A glycine lies in the middle of the site on this TetR/AcrR family transcriptional regulator, leaving a hollow in a helix otherwise rich in aromatic side chains. The binder is a 64-residue minibinder.

Target sequence: MTVKPKKRGRPSKSGSGLSQKMIVDAAKALMQQQGSVPSIRKLAAELGVDAMAIYYYFSNKEELLEAVAISLVEGIYQPAGLAPWQEELTELGWSYLTLLSDYPGLLETLLKMRSNGPAEVFTTRFEQVISDIGLVDETQRHAVNLFADYLHGFAFSMQFTTIEHEEKKAIYDGSISLYLHALSPVAMTGCN

Starting binder sequence: MSRKEELQELRDRILEAIKELGEEVKEKGIDSPDDFQAVAARFAGLTRALRIVAEEMEEEEEEE

Structure prediction before any mutation:
Amino acid sequence: MTVKPKKRGRPSKSGSGLSQKMIVDAAKALMQQQGSVPSIRKLAAELGVDAMAIYYYFSNKEELLEAVAISLVEGIYQPAGLAPWQEELTELGWSYLTLLSDYPGLLETLLKMRSNGPAEVFTTRFEQVISDIGLVDETQRHAVNLFADYLHGFAFSMQFTTIEHEEKKAIYDGSISLYLHALSPVAMTGCN
Amino acid sequence: MSRKEELQELRDRILEAIKELGEEVKEKGIDSPDDFQAVAARFAGLTRALRIVAEEMEEEEEEE
């Protein structure tokens, strides 16, 4: 008995009872199910509303995709300050890779965006993790850019590889270990 | 051609290069750690270039 819920999406051209959150959540579910970004029409059909009801909340597909991308990236590891920064950064990176793997249209969507909203979620959490290790602002910018570049490259290769999960994890662990060592206060002291 | 038009063309060329990389790799697959990391590095370089162009486009818009 799995009937798709007919929530407040009864045939209403006004979309009464619809919310921005409901639209974003439905889009996320469709992305995961079909492996690609849904059309506005498919999204409206899933919600039981007219497409115009969705356009009331989002002027175009790009605005919708930005909101979806921010919502998805907000699901990556949230630093709590309860573990060493090396462990937190390792988990932040891996949770981002897992997200990109779970949502096969997301990487391409992020690349084509002109806005920085999803990137700011990642960057803020990165900065939270490394706040106490003493990097000057310029070095911190280099560190986050290098990490993001690495993660995006890794995520791209994951899309096409037959390499087993354990081997991919070993590649990540080896690479992040070198990166974390380079960021450590011992490695950063003494040379200006 | 204006600076904005030049930057837009460069952005489009980088996006096309990314698409071509994906088509090449999708056809060939990645079945070794060395190929995995080589493809990752190629993609990372292209996405870095794309970000630099985006920053230049933002600076042009602010200077107007």

All structures and binding effects described here are computed predictions, not experimental measurements.

Residues numbered above 100 belong to the target, and the rest to the binder. The binder's second helix runs over the glycine, Gly153, and past Asp149, while its first helix and connecting loop meet Phe156 and Phe160. Each variant is made from the baseline, the best design so far, and compared with it.

The first variant combines R51Y and E58N in the second helix, where Arg51 forms a salt bridge with Asp149 and Glu58 has no stable contact. Predicted affinity is essentially unchanged, so the baseline stands. Tyr51 rests against His152 and Asn58 hydrogen-bonds to Arg114, which may offset the lost bridge.

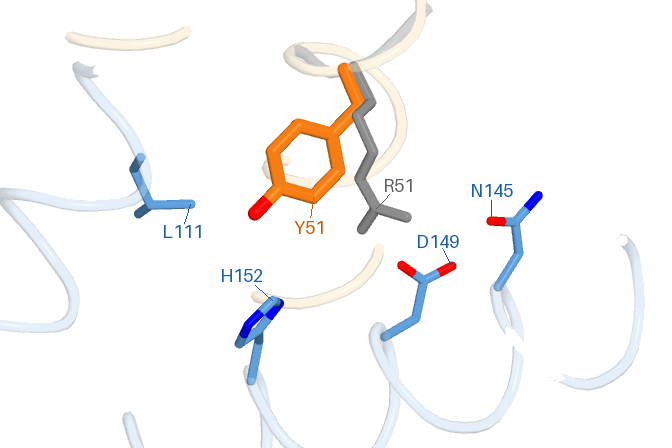
R51Y beside the target's Asp149 and His152, with the old side chain gray, the new one orange and target residues blue. Only one of the repeated predictions is pictured each time, with dashes for its possible hydrogen bonds; the text counts only contacts that most of the models share.

I30V alters a loop residue that touches Ser157, Phe160 and Thr161 and makes backbone hydrogen bonds to the target, while A40I enlarges the alanine over Gly153. The variant is less likely to bind, by the model, and is dropped. Ile40 reaches Tyr150 and Phe154, but Val30 retains only a contact with Thr161. The loop's lost hydrogen bonds may outweigh the added packing.

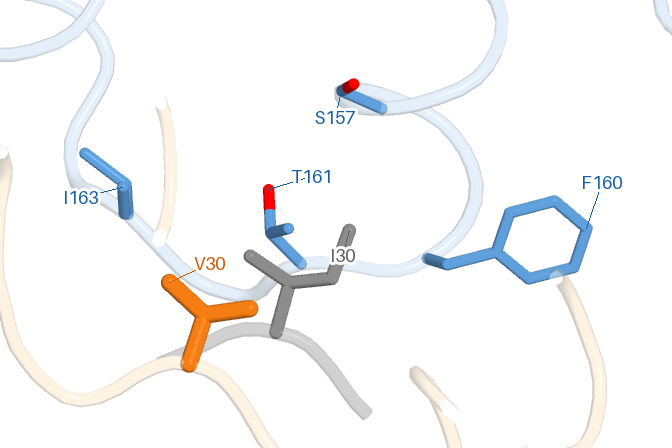
I30V with the target's Ser157, Phe160 and Thr161.

A40Y replaces the same alanine, and F43L shrinks a ring that contacts Leu107, Leu111, His152, Gly153 and Phe156. Predicted affinity decreases sharply. The model cannot place this binder reliably, so there are no contacts to interpret, though tyrosine may be too large for the hollow.

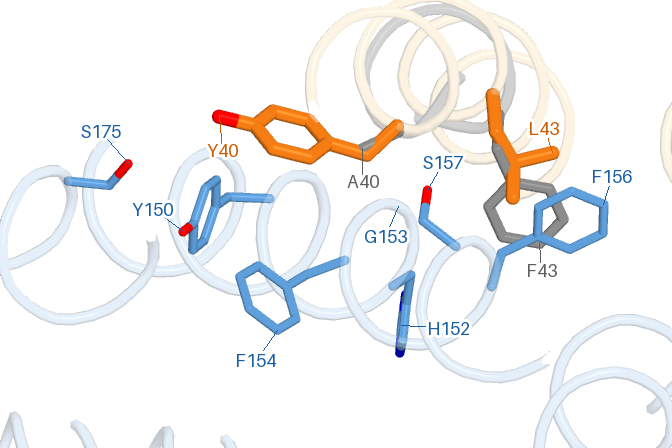
F43L and A40Y near the target's Gly153, Phe154 and Phe156.

In K26P with L50A, the outgoing lysine lies against Phe160 from the first helix, and the leucine grazes Leu111 from the second. The model finds this pair much less likely to bind. Pro26 still meets Phe160, while Ala50 has no lasting partner. Proline may distort the helix, and alanine gives up a little hydrophobic surface.

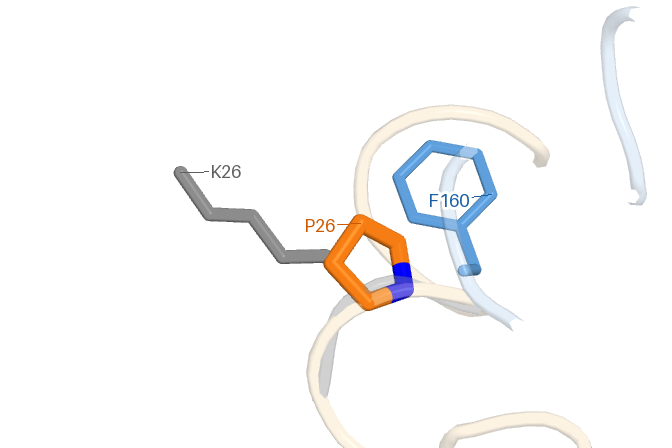
K26P beside the target's Phe160.

F43M exchanges the ring over Gly153 for a flexible chain, and R48A removes an arginine that touches Asn145 and pairs with Asp149. Predicted affinity increases, and this variant becomes the baseline. Met43 keeps Gly153 and Phe156, and Ala48 only brushes Asp149, but Thr47 now reaches His152 and Arg51 reaches Asn145. Smaller side chains may let the helix settle more closely, although neither replacement can be credited alone.

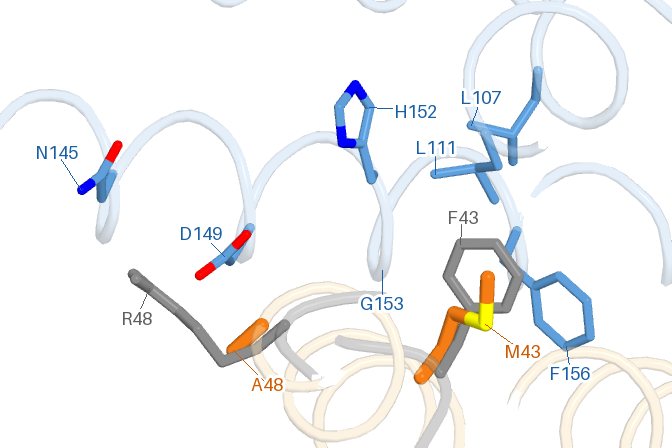
F43M and R48A with the target's Asn145, Asp149, Gly153 and Phe156.

In this baseline, Leu50 sits against Leu111 and Glu58 hydrogen-bonds to Asn116. With L50F and E58Q, predicted affinity decreases. Both new residues keep the same partners, so the contacts do not explain the loss.

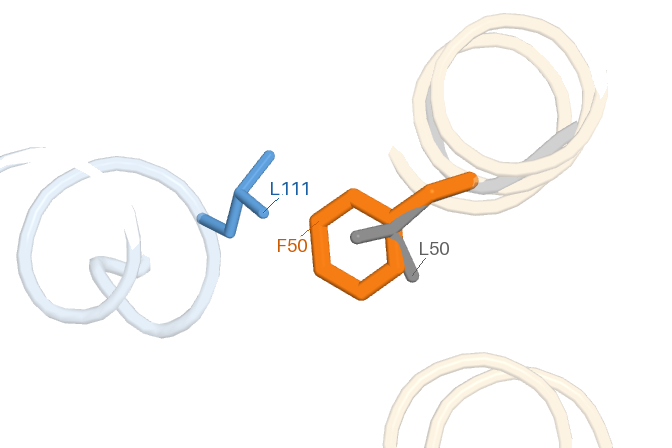
L50F beside the target's Leu111.

S32V changes a loop serine that skims Ile163, and M43R replaces the methionine on Gly153 and Phe156. By the model, binding becomes far less likely. Both positions retain their neighbours, but Arg43 brings a charge into a largely nonpolar patch, where shedding water is probably costly.

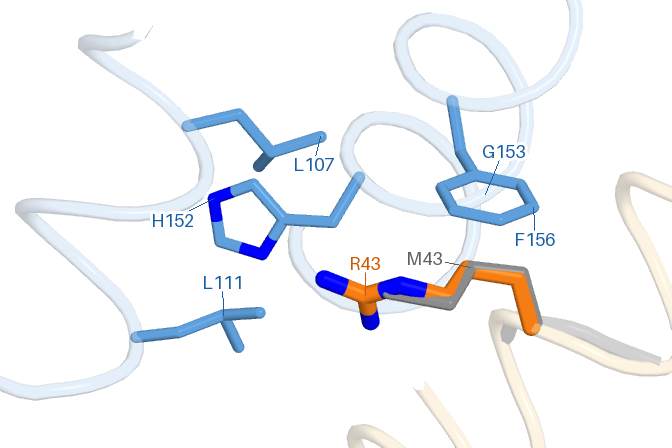
M43R among the target's Leu111, Gly153 and Phe156.

M43R is next paired with F36I. Phe36, near the start of the second helix, nestles among Phe154, Ser157, Met158, Thr161, Ile163, Lys168 and Ile171. Predicted affinity decreases steeply. Ile36 keeps side-chain contact with only Phe154, Thr161 and Ile163, and Ile30 loses its backbone bonds to Phe160 and Thr162. An underfilled pocket is plausible, but Arg43 could account for much of the drop.

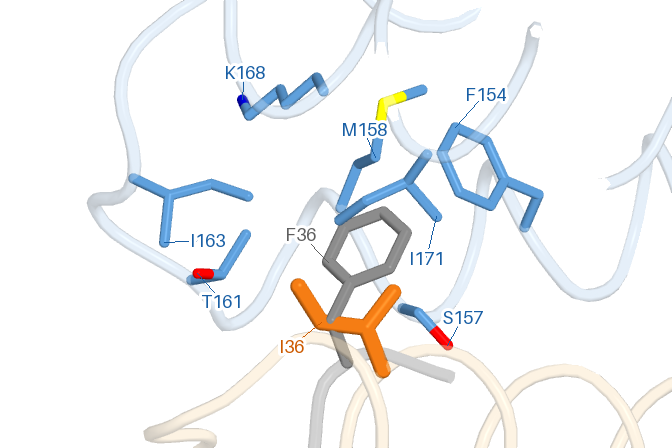
F36I with the target's Phe154, Met158, Ile163 and Ile171.

K26H and E58D alter the residues that meet Phe160 and Asn116, respectively. The variant is about as likely to bind, by the model, and is not adopted. His26 preserves the Phe160 contact, and Asp58 trades its hydrogen bond for a salt bridge with Arg114, apparently an even exchange.

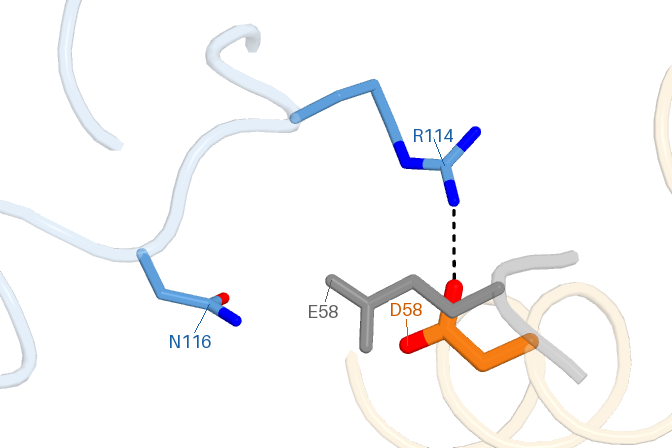
E58D near the target's Arg114 and Asn116.

K26L revisits the lysine on Phe160, while R51A truncates the arginine that contacts Asn145 and bridges to Asp149. A large decrease in predicted affinity follows. Leu26 still touches Phe160, whereas Ala51 reaches nothing consistently. With Arg48 already gone, Asp149 has no salt bridge left, which is the likelier cause.

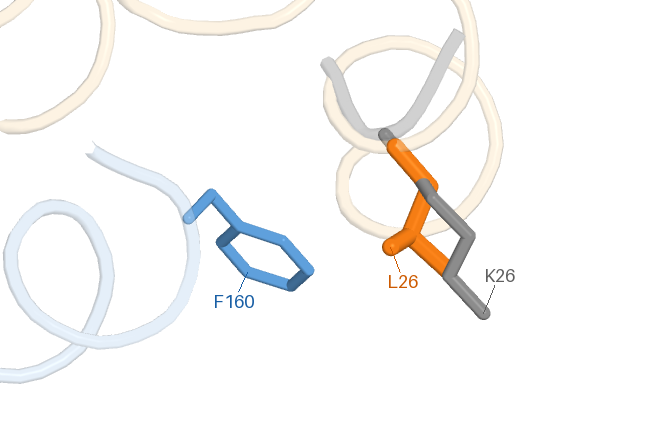
K26L beside the target's Phe160.

D31V and M57E replace peripheral residues: Asp31 in the loop lightly contacts Thr162 and Ile163, and Met57 grazes Arg114. Predicted affinity holds level, and the baseline stays. Val31 remains marginal. Glu57 gains a salt bridge with Arg114 as Glu61 loses one, so one acid seems merely to stand in for another.

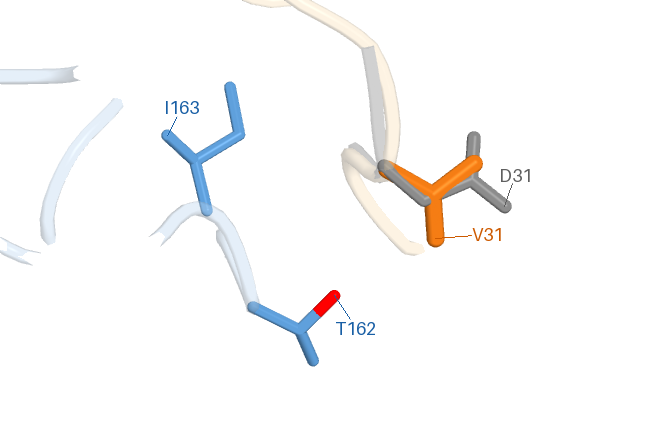
D31V near the target's Thr162 and Ile163.

R51H with E58Y replaces the partners of Asp149 and Asn116. The result is less likely to bind, by the model. His51 keeps Asn145 and hydrogen-bonds to Asp149, as Thr47 now does, while Tyr58 makes no stable contact. Neutral hydrogen bonds may repay only part of what the charge pair provided.

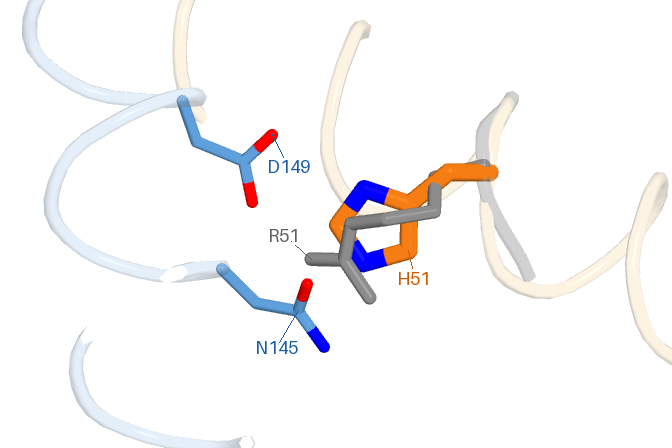
R51H with the target's Asn145 and Asp149.

G22K adds a side chain where the first helix only just meets Phe156 and Phe160, and A40L enlarges the alanine over Gly153. The model rates this variant more likely to bind, and it is carried forward as the baseline. Lys22 lays its chain against both rings and forms a salt bridge with Glu108. Leu40 spans Tyr150, Gly153 and Phe154. Both plausibly fill vacant space, though their shares are unresolved. Ile40 reached the same residues earlier, so that variant may have suffered from Val30, or from isoleucine's poorer fit in a helix.

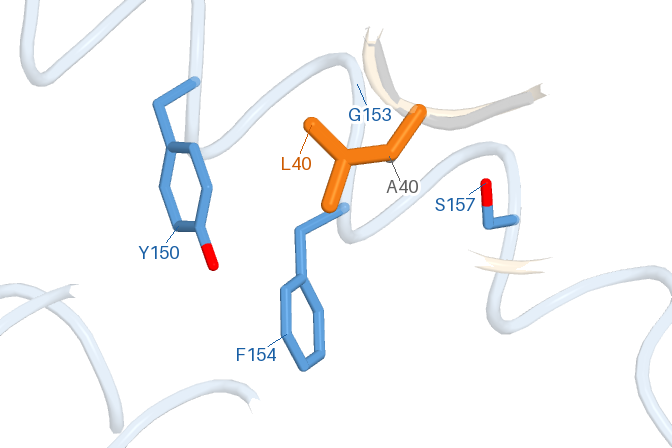
A40L with the target's Tyr150, Gly153, Phe154 and Ser157.

K4A and A54N change one residue in each helix, neither in regular contact with the target. Predicted affinity scarcely moves, and neither is retained. Ala4 remains free and Asn54 just brushes Met113 and Arg114, probably too lightly to matter.

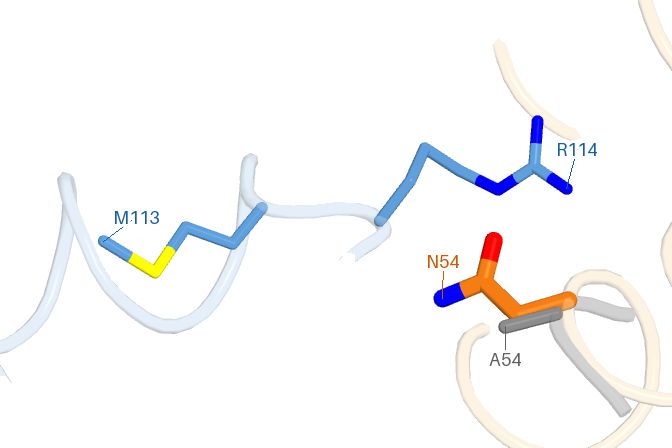
A54N near the target's Met113 and Arg114.

R51D and E61P each replace half of a salt bridge, with Asp149 and Arg114 respectively. By the model, this variant is much less likely to bind. Asp51 sets a negative charge beside Asp149, presumably turning attraction into repulsion, while Pro61 loses Arg114 and may fray the end of the helix.

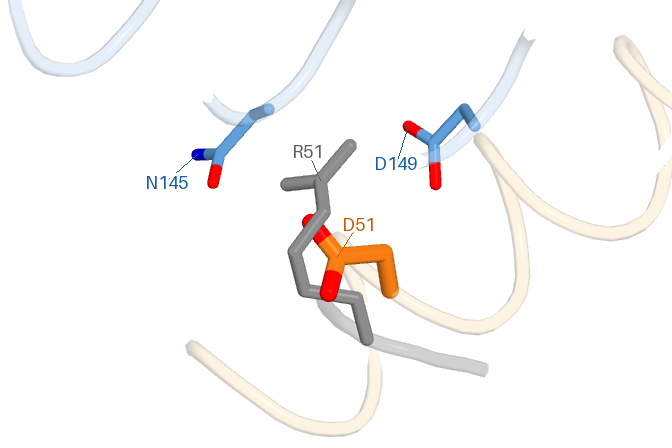
R51D beside the target's Asn145 and Asp149.

P33E replaces a proline resting on Glu167, and F36L removes the ring from the pocket between Phe154 and Ile171. Predicted affinity decreases. Glu33 touches Ile171 but lies close to the like-charged Glu167, and Leu36 reaches only Met158 and Ile163. Repulsion and looser packing could both contribute.

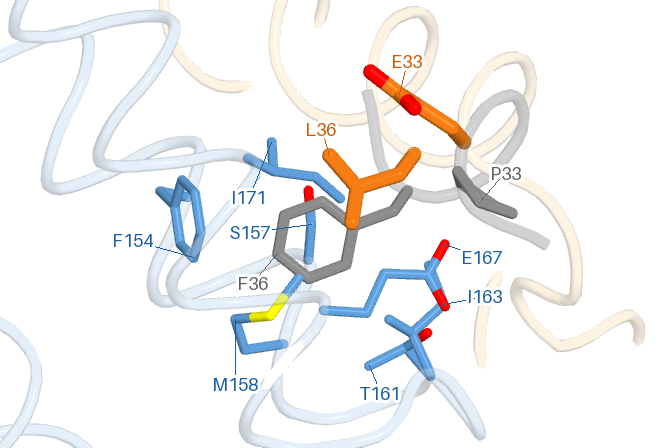
F36L and P33E with the target's Met158, Ile163, Glu167 and Ile171.

V25I enlarges a first-helix residue against Phe160, and M43W puts an indole in place of the methionine on Gly153 and Phe156. Predicted affinity decreases greatly. Ile25 adds Phe156, and Trp43 recovers the original phenylalanine's partners, but Thr47 loses His152, and Arg11 and Glu58 lose hydrogen bonds to Lys112 and Asn116. The bulky ring may prop the binder away from the target.

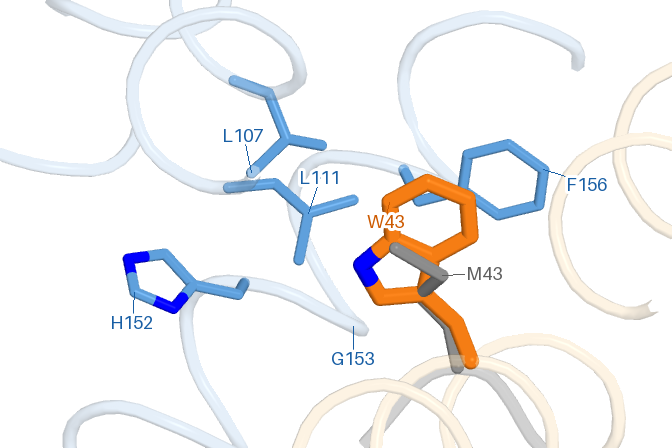
M43W among the target's Leu107, Leu111, His152, Gly153 and Phe156.

The best design overall carries G22K, A40L, F43M and R48A. It is far more likely to bind than the starting design, by the model, and its interface is predicted with confidence.

Final binder sequence: MSRKEELQELRDRILEAIKELKEEVKEKGIDSPDDFQAVLARMAGLTAALRIVAEEMEEEEEEE

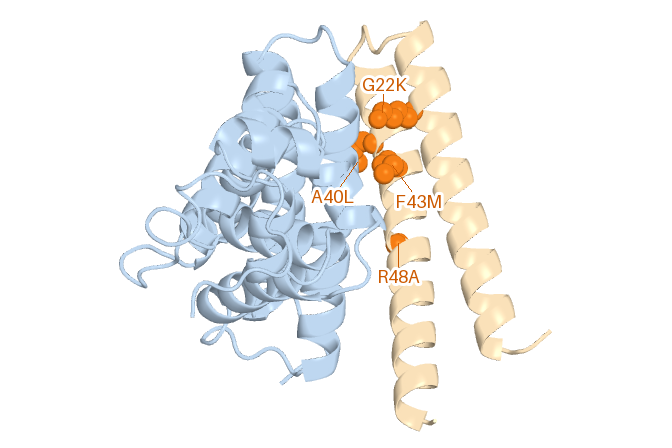
The final complex, with the target pale blue, the binder pale orange and side chains that differ from the start as orange spheres.

Since replacements come in pairs, preferences at single positions remain inferences. The predictions favor a hydrophobic core of well-matched size: a phenylalanine at binder position 36 filling the pocket by Phe154 and Met158, a leucine at 40 over Gly153, and a flexible methionine at 43 against Phe156. Ile30 holds the loop alongside Phe160 to Thr162, where it makes backbone hydrogen bonds. At the flanks, they favor a lysine at 22 reaching Glu108 and an arginine at 51 for Asp149, with alanine sufficient at 48. Changes around Arg114 appear to offer little. They disfavor smaller residues at 30 and 36, tyrosine at 40, arginine or tryptophan at 43, new prolines within the helices, and acids facing Asp149 or Glu167.